# Substitutions in a minibinder for an allene oxide cyclase barrel-like protein

The target is an allene oxide cyclase barrel-like domain-containing protein from an Actinomycetes bacterium.

Target sequence: MAISLALVTSSIAASAAANASQSTHAEVRTIVVRSVSTKVTVAKDTPPLQVFNTGDVLGVTDVLENVSRQFGRPAGAAVGSDRGSARQLADGTMRYTGTAVLPGGTVSISGVLGNAQSRLDVTGGTGAYQGVRGSLIVGDGMTPLNTYRLIFPIAA

Starting binder sequence: MKEYDRLYIKGEVEVEYGEYTYLVKPEVKESPEGPYLDIPVIVSRDGEELVRVVLKKPSGNLIFSLDELQEILSKAREAAEAA

Here is the predicted structure of the unmutated complex.
């Protein structure tokens, strides 16, 4: 008549033990590339049409080149691409959103550039970059470098 | 002032701006006064080439501000509209 309930408790304990084996630390990786522009599009939202001004959207497609050996490729080799858009704001800064394609997946980027602001946020990724966060430092002056500082969640 | 709005152009870049498409390919040249750029620009509209011009930049620097790029495109557009 009485049927045991002991089997239910065993299943719950096994599930809890499996979940306890999650990752306990993050991996950090720095990727430095040179960004070479290959396509630019100017979408005019606001006159005058002959100048870059507030409300204009600049679309840019870049090739990403190694500056040192990485991804199994030598310096100077094309290793990825970057496609993004920037809207010029009233204060002269630019709202940027974009995606970098690198070996193994993609990295999503957004933020504001201008007035000495050269840092964008890494908001996520796909494939080898799933769950990534961190920053992109956009070079200025003499060197057009992109420095990705990627923080990975590591599962055990 | 806008250092973040610079583009590195190594080889050919296609620019779509207004009704025109500009194909821009800066080339480093040497002179007794040092390196400079020849900047061939092909101006097209609706897939049809309108004009070819060669502009110059008095340095070998392949980094362009948006203002510098705008000036190049404006000169090329002016030539296309005059033709």
């Amino acid at each position: 008549m009485a049927i045991s309930l002991a089997l239910v408790t065993s299943s719950i304990a096994a599930s809890a033990a499996a979940n306890a084996s999650q990752s306990t630390h993050a991996e950090v990786r720095t990727i430095v590339v040179r960004s070479v522009s290959t396509k630019v599009t100017v979408a005019k939202d606001t006159p005058p049409l002959q100048v870059f001004n507030t409300g204009d959207v600049l679309g840019v497609t870049d090739v990403l080149e190694n500056v040192s050996r990485q991804f199994g490729r030598p310096a100077g080799a094309a290793v990825g691409s970057d496609r993004g858009s920037a809207r010029q704001l009233a204060d002269g800064t630019m709202r940027y959103t974009g995606t970098a394609v690198l070996p193994g997946g993609t990295v999503s980027i957004s933020g504001v550039l201008g007035n000495a602001q050269s840092r964008l946020d890494v908001t996520g990724g796909t494939g080898a970059y799933q769950g990534v966060r961190g920053s992109l430092i956009v070079g200025d002056g003499m060197t057009p470098l992109n420095t990705y500082r990627l923080i990975f969640p590591i599962a055990a | 002032m806008k250092e973040y709005d610079r583009l590195y152009i190594k080889g050919e870049v296609e620019v779509e701006y207004g009704e025109y498409t500009y194909l821009v390919k800066p080339e480093v040249k040497e002179s007794p006064e040092g390196p400079y750029l020849d900047i061939p620009v092909i101006v097209s509209r609706d897939g049809e080439e309108l004009v070819r011009v060669v502009l110059k930049k008095p340095s070998g620097n392949l980094i362009f501000s948006l203002d510098e790029l705008q000036e190049i495109l404006s000169k090329a557009r002016e030539a296309a509209e005059a033709a």

Every structure and outcome here comes from computation, not from laboratory measurement.

## Trial 1: L7K

Binder Leu7, in the first strand, rests against target Ser37. Is the binder predicted to attach better after the substitution L7K?

No, it is predicted to attach far less well, and no reliable bound arrangement emerges. The position probably has trouble accommodating a charge in place of a hydrophobic side chain. The starting design remains the reference, meaning the best design so far, on which each trial builds.

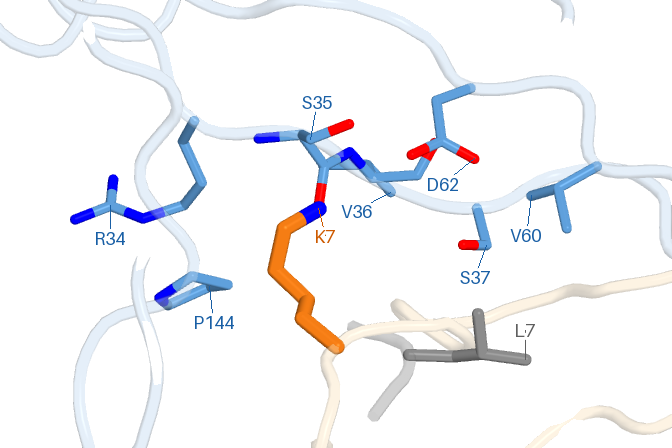
L7K overlaid on the reference pose near target Val36 and Ser37, with the old side chain gray, the new one orange and target residues blue. Dashes in these pictures mark polar contacts in a single prediction; the description keeps to bonds found in a majority of the models.

## Trial 2: Y4I

Binder Tyr4, in a loop, hydrogen-bonds to the backbone of target Gly92 and touches Met94, Leu113 and Gly114. Is Y4I an upgrade over the reference for predicted binding?

No, it is a sideways move, and Tyr4 stays. Isoleucine lies against target Gly114 and Asn115 without the hydrogen bond, which suggests that neither that bond nor the ring is essential.

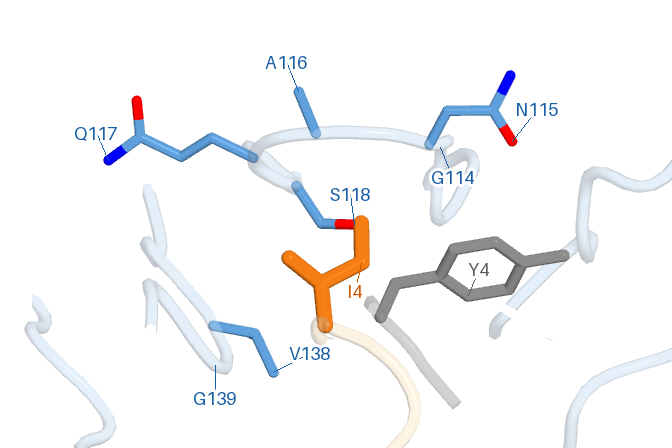
Y4I beside target Gly114 and Asn115.

## Trial 3: V13N

Binder Val13 touches target Thr38 and Lys39 from the second strand, which pairs with a target strand. How does V13N alter predicted recognition of the target?

Recognition worsens sharply, leaving no dependable pose, so Val13 stays. Asparagine is more polar than valine and less inclined to form strands, and either property could undermine the pairing.

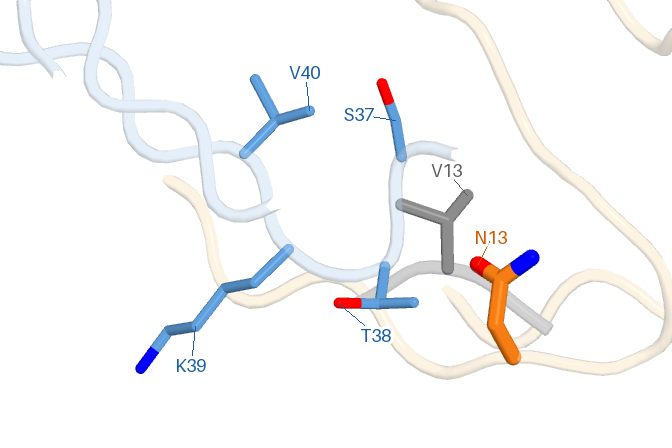
V13N overlaid on the reference pose near target Thr38 and Lys39.

## Trial 4: Y17F

Further along that strand, binder Tyr17 contacts target Val42, Lys44, Gln50 and Phe52 and hydrogen-bonds to the backbone of Leu49 and Val51. Does the modelled binder attach better after Y17F?

Yes, it is predicted to attach better, and Y17F enters the reference. Phe17 gives up the hydrogen bonds and nestles among target Val42, Asp45, Gln50, Val51 and Phe52. Elsewhere, binder Asp5 meets target Met94, binder Glu16 hydrogen-bonds to target Thr41, and binder Leu69 reaches target Phe52. Without its hydroxyl, the ring may sit more comfortably and let the surrounding interface close up.

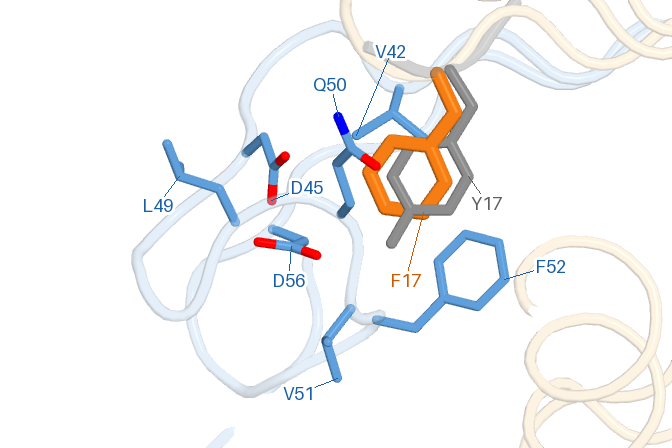
Y17F among target Val42, Asp45, Gln50, Val51 and Phe52.

## Trial 5: E3S

Binder Glu3, a loop residue, leans on target Asn115. Is E3S an upgrade for expected binding?

No, the prediction is about level, and Glu3 is retained. Serine only grazes Asn115. Binder Arg6 gains hydrogen bonds to the backbone of target Gly114 and Ala116, while binder Tyr4 replaces Asp5 against target Met94. This end of the binder seems able to trade contacts at little cost.

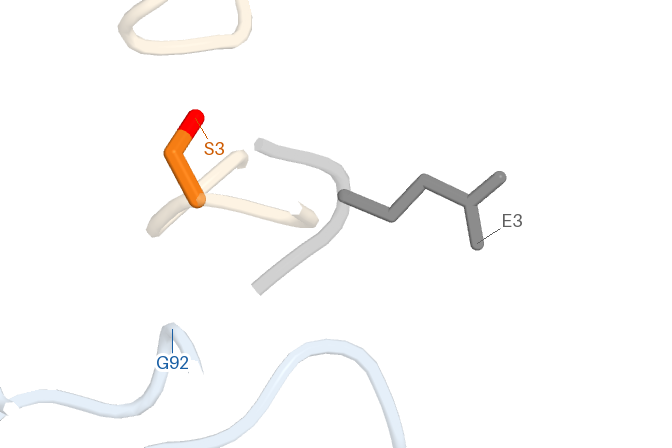
E3S near target Gly92, with the reference binder overlaid on the new pose.

## Trial 6: L69F

Binder Leu69, in the helix, sits against target Phe52. How does L69F change recognition in the model?

Predicted recognition becomes far worse, so Leu69 is kept. The binder shifts position, and Phe69 makes no consistent target contact. Two aromatic rings can pack well together, but here the larger, stiffer side chain probably does not fit.

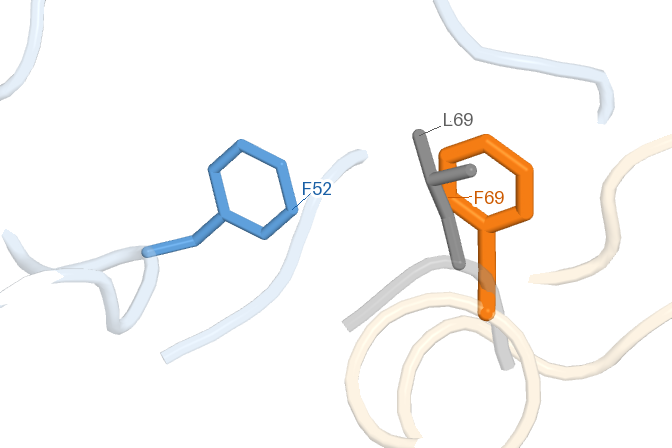
L69F and target Phe52.

## Trial 7: R6Y

Binder Arg6, in the first strand, touches target Gly141 and shares a backbone hydrogen bond with target Met1. Is the binder expected to attach better with R6Y?

No, it is expected to attach about as before, and the reference stands. Tyr6 lies against target Asp140 and Gly141, and binder Leu66 picks up target Met94. Arginine's positive charge appears dispensable here.

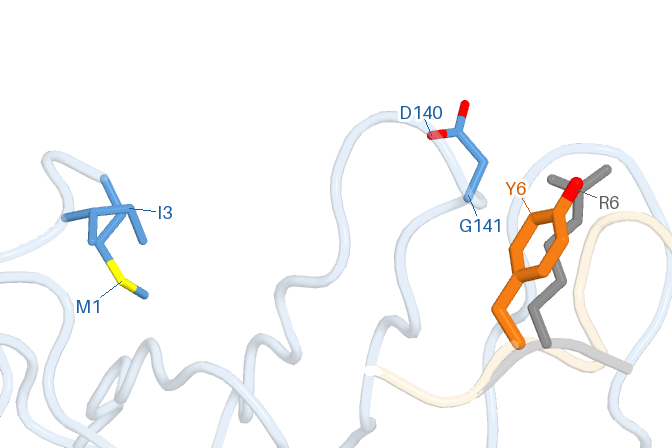
R6Y near target Met1, Asp140 and Gly141.

## Trial 8: Y20R

Binder Tyr20, in the third strand, only brushes target Gln50. Is Y20R an upgrade for predicted binding?

No, it is a large downgrade with no convincing bound pose, and Tyr20 stays. So slight a contact does not explain the loss. The tyrosine may instead support the binder's own fold.

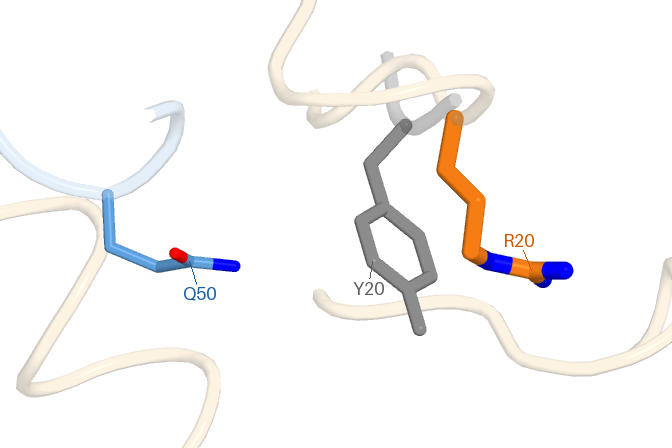
Y20R beside target Gln50.

## Trial 9: V15I

Binder Val15, in the second strand, meets target Val40. What does V15I do to modelled recognition?

Recognition is essentially unchanged, and valine is retained. Isoleucine touches the same Val40, while binder Asp5 loses contact with target Met94. Both side chains are hydrophobic and branch near the backbone, so they probably serve the strand equally well.

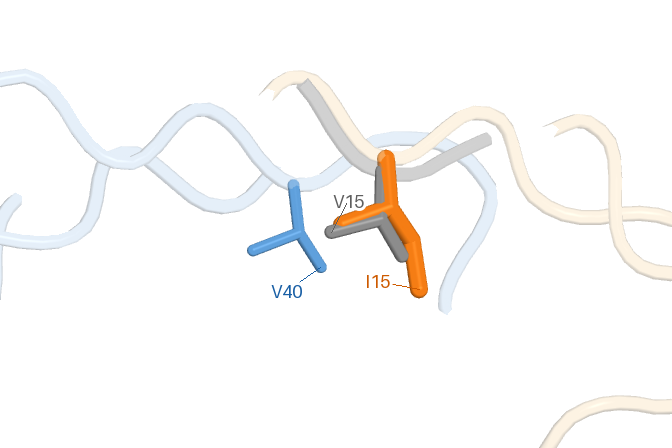
V15I against target Val40.

## Trial 10: L66Q

From the helix, binder Leu66 presses against target Phe52 and Leu58. Does L66Q improve predicted attachment?

No, the binder is predicted to attach much less well and cannot be placed reliably. Leu66 stays. Glutamine is similar in size, but its amide would likely lack hydrogen-bond partners on this oily patch.

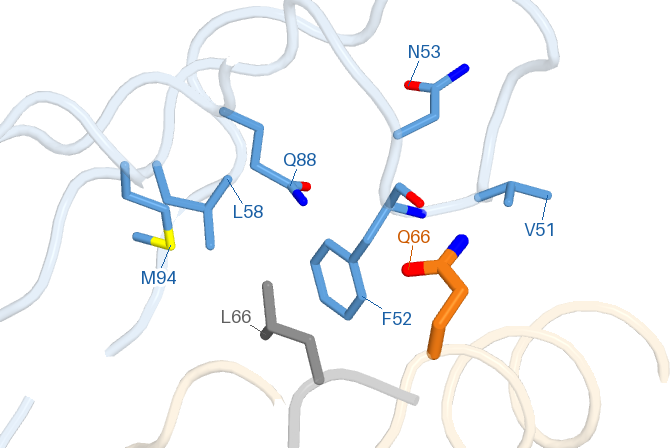
L66Q overlaid on the reference pose near target Phe52, Leu58 and Met94.

## Trial 11: K10P

Binder Lys10, in the loop between the first two strands, forms a salt bridge with target Glu65. Is K10P an upgrade for computed binding?

No, it is a steep downgrade and is not kept. Pro10 touches target Val36 in a shifted pose. Binder Glu14 gains a salt bridge with target Lys39, but binder Asp5, Leu7 and Tyr8 lose their respective contacts with target Met94, Ser37 and Val36. Proline both removes the charge and restricts the backbone, and either could be responsible.

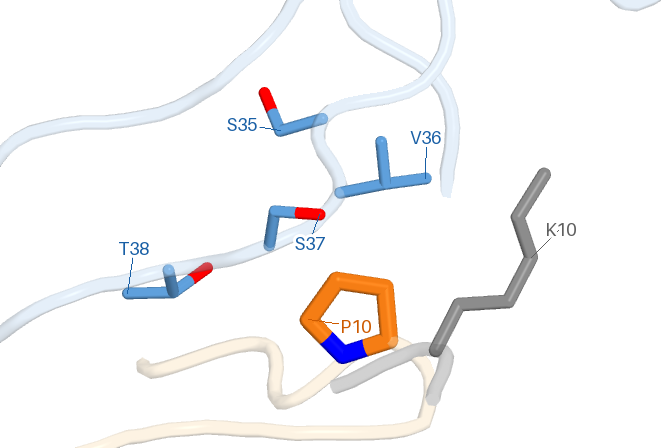
K10P near target Val36 and Ser37, with the reference binder overlaid on the new pose.

## Trial 12: F17A

Binder Phe17 contacts target Val42, Asp45, Gln50, Val51 and Phe52. How does F17A alter predicted recognition?

Recognition worsens, so Phe17 is carried forward. Alanine reaches only Val42, and the hydrogen bond from binder Glu16 to target Thr41 disappears. A methyl group is probably too small for a site that an aromatic ring fills.

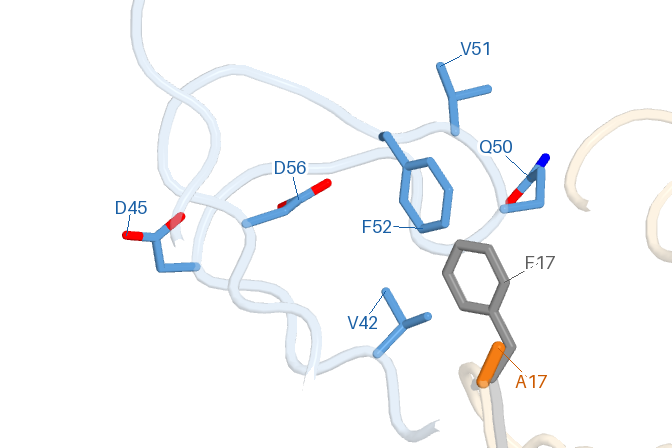
F17A among target Val42, Gln50 and Phe52.

## Trial 13: L73P

Binder Leu73, in the helix, also lies against target Phe52. Does the modelled binder attach better after L73P?

No, predicted attachment is far poorer, with no trustworthy pose, and the reference is unchanged. Proline lacks both leucine's reach and the backbone NH that a helix uses for hydrogen bonding, so packing and helix shape may both suffer.

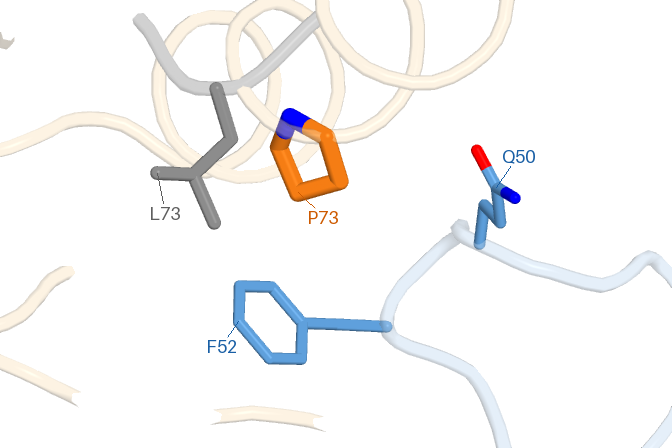
L73P overlaid on the reference pose near target Gln50 and Phe52.

## Trial 14: L73V

Binder Leu73, the same neighbour of target Phe52, now becomes valine. Is L73V an upgrade for expected binding?

No, it is a major downgrade, again without a dependable pose, and Leu73 stays. Hydrophobicity alone appears insufficient. Valine, like proline, is shorter than leucine and less suited to a helix, so these trials cannot separate reach from helix stability.

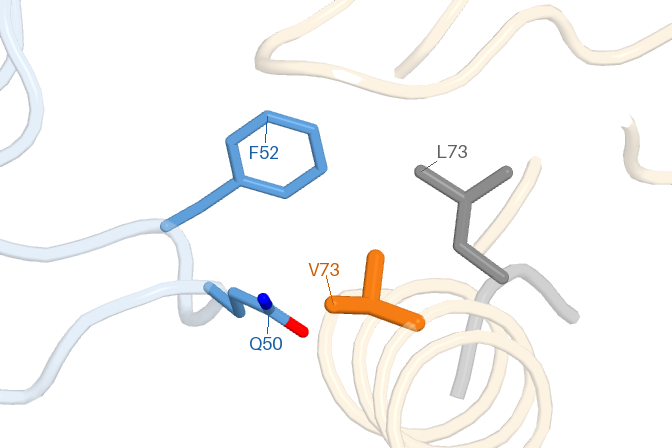
L73V overlaid on the reference pose near target Gln50 and Phe52.

## Trial 15: V13E

Binder Val13 sits alongside target Thr38 and Lys39. How does V13E affect computed recognition?

Recognition worsens greatly and no credible complex emerges, so valine remains. A nearby lysine does not guarantee a useful salt bridge. Together with V13N, this suggests that the position needs a nonpolar, strand-favoring side chain.

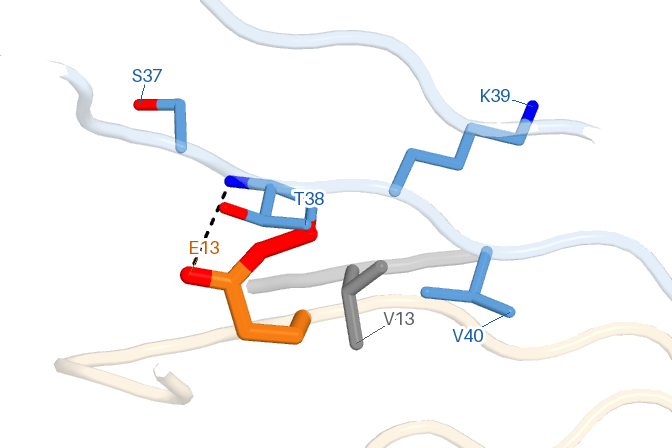
V13E beside target Thr38 and Lys39.

## Trial 16: Y4R

In the current reference, binder Tyr4 touches target Gly114 and Asn115. Is the binder predicted to attach better with Y4R?

No, predicted attachment is about as before, and Tyr4 is kept. Arginine contacts target Gly92, Thr93 and Asn115. Aromatic, aliphatic and charged residues all fare similarly here, suggesting a permissive loop position.

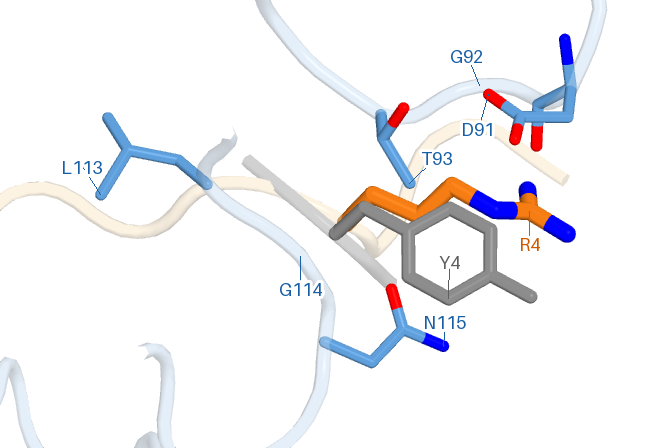
Y4R near target Gly92, Thr93 and Asn115.

## Trial 17: D5M

Binder Asp5, in the same loop, rests on target Met94. Is D5M an upgrade over the reference for predicted binding?

Yes, it is an upgrade, and D5M joins the reference. Met5 contacts both Met94 and Leu113 of the target. Binder Glu3 gains a backbone hydrogen bond with target Asp91 and a contact with Thr93. Binder Tyr4 exchanges its packing against target Gly114 and Asn115 for a backbone hydrogen bond with Asn115. A flexible, nonpolar side chain likely suits this hydrophobic patch better than a carboxylate does, and may help seat the loop.

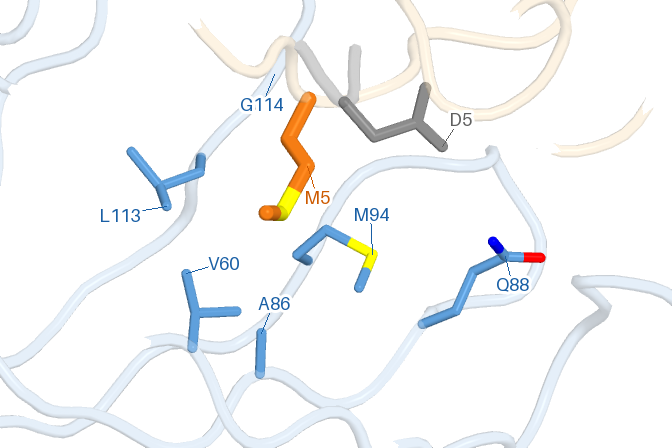
D5M beside target Met94 and Leu113.

## The design with Y17F and D5M

The best design overall carries Y17F and D5M. Its predicted binding ranks far above that of the starting design, and its interface is modelled with confidence.

Final binder sequence: MKEYMRLYIKGEVEVEFGEYTYLVKPEVKESPEGPYLDIPVIVSRDGEELVRVVLKKPSGNLIFSLDELQEILSKAREAAEAA

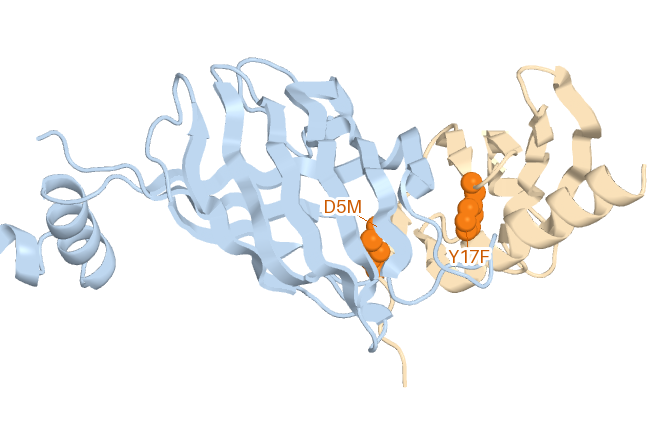
The whole final complex, with the target pale blue, the binder pale orange and the side chains from D5M and Y17F as orange spheres.

## What this target wants from a binder

The predictions favor strand pairing flanked by hydrophobic packing. Binder Tyr8, Glu14 and Glu16 form backbone hydrogen bonds along the target strand from Ser37 to Val42, and binder Lys10 and Glu16 add salt bridges to target Glu65 and Lys39, respectively. Around this pairing, the favored binder residues are nonpolar: leucine at 7, valine at 13, and valine or isoleucine at 15.

Target Phe52 gathers a hydrophobic cluster. At binder position 17, the predictions prefer phenylalanine to tyrosine or alanine, and in the helix they favor leucines at 66, 69 and 73. Facing target Met94 and Leu113, binder position 5 does better with methionine than with aspartate. Binder positions 3, 4 and 6 tolerate the substitutions tried, without clear gain.

In the binder, the predictions argue against polar or charged replacements at 7, 13 and 66, proline at 10 or 73, a bulky ring at 69 and a shorter side chain at 73. They also favor keeping Tyr20 over arginine, even though it scarcely meets the target.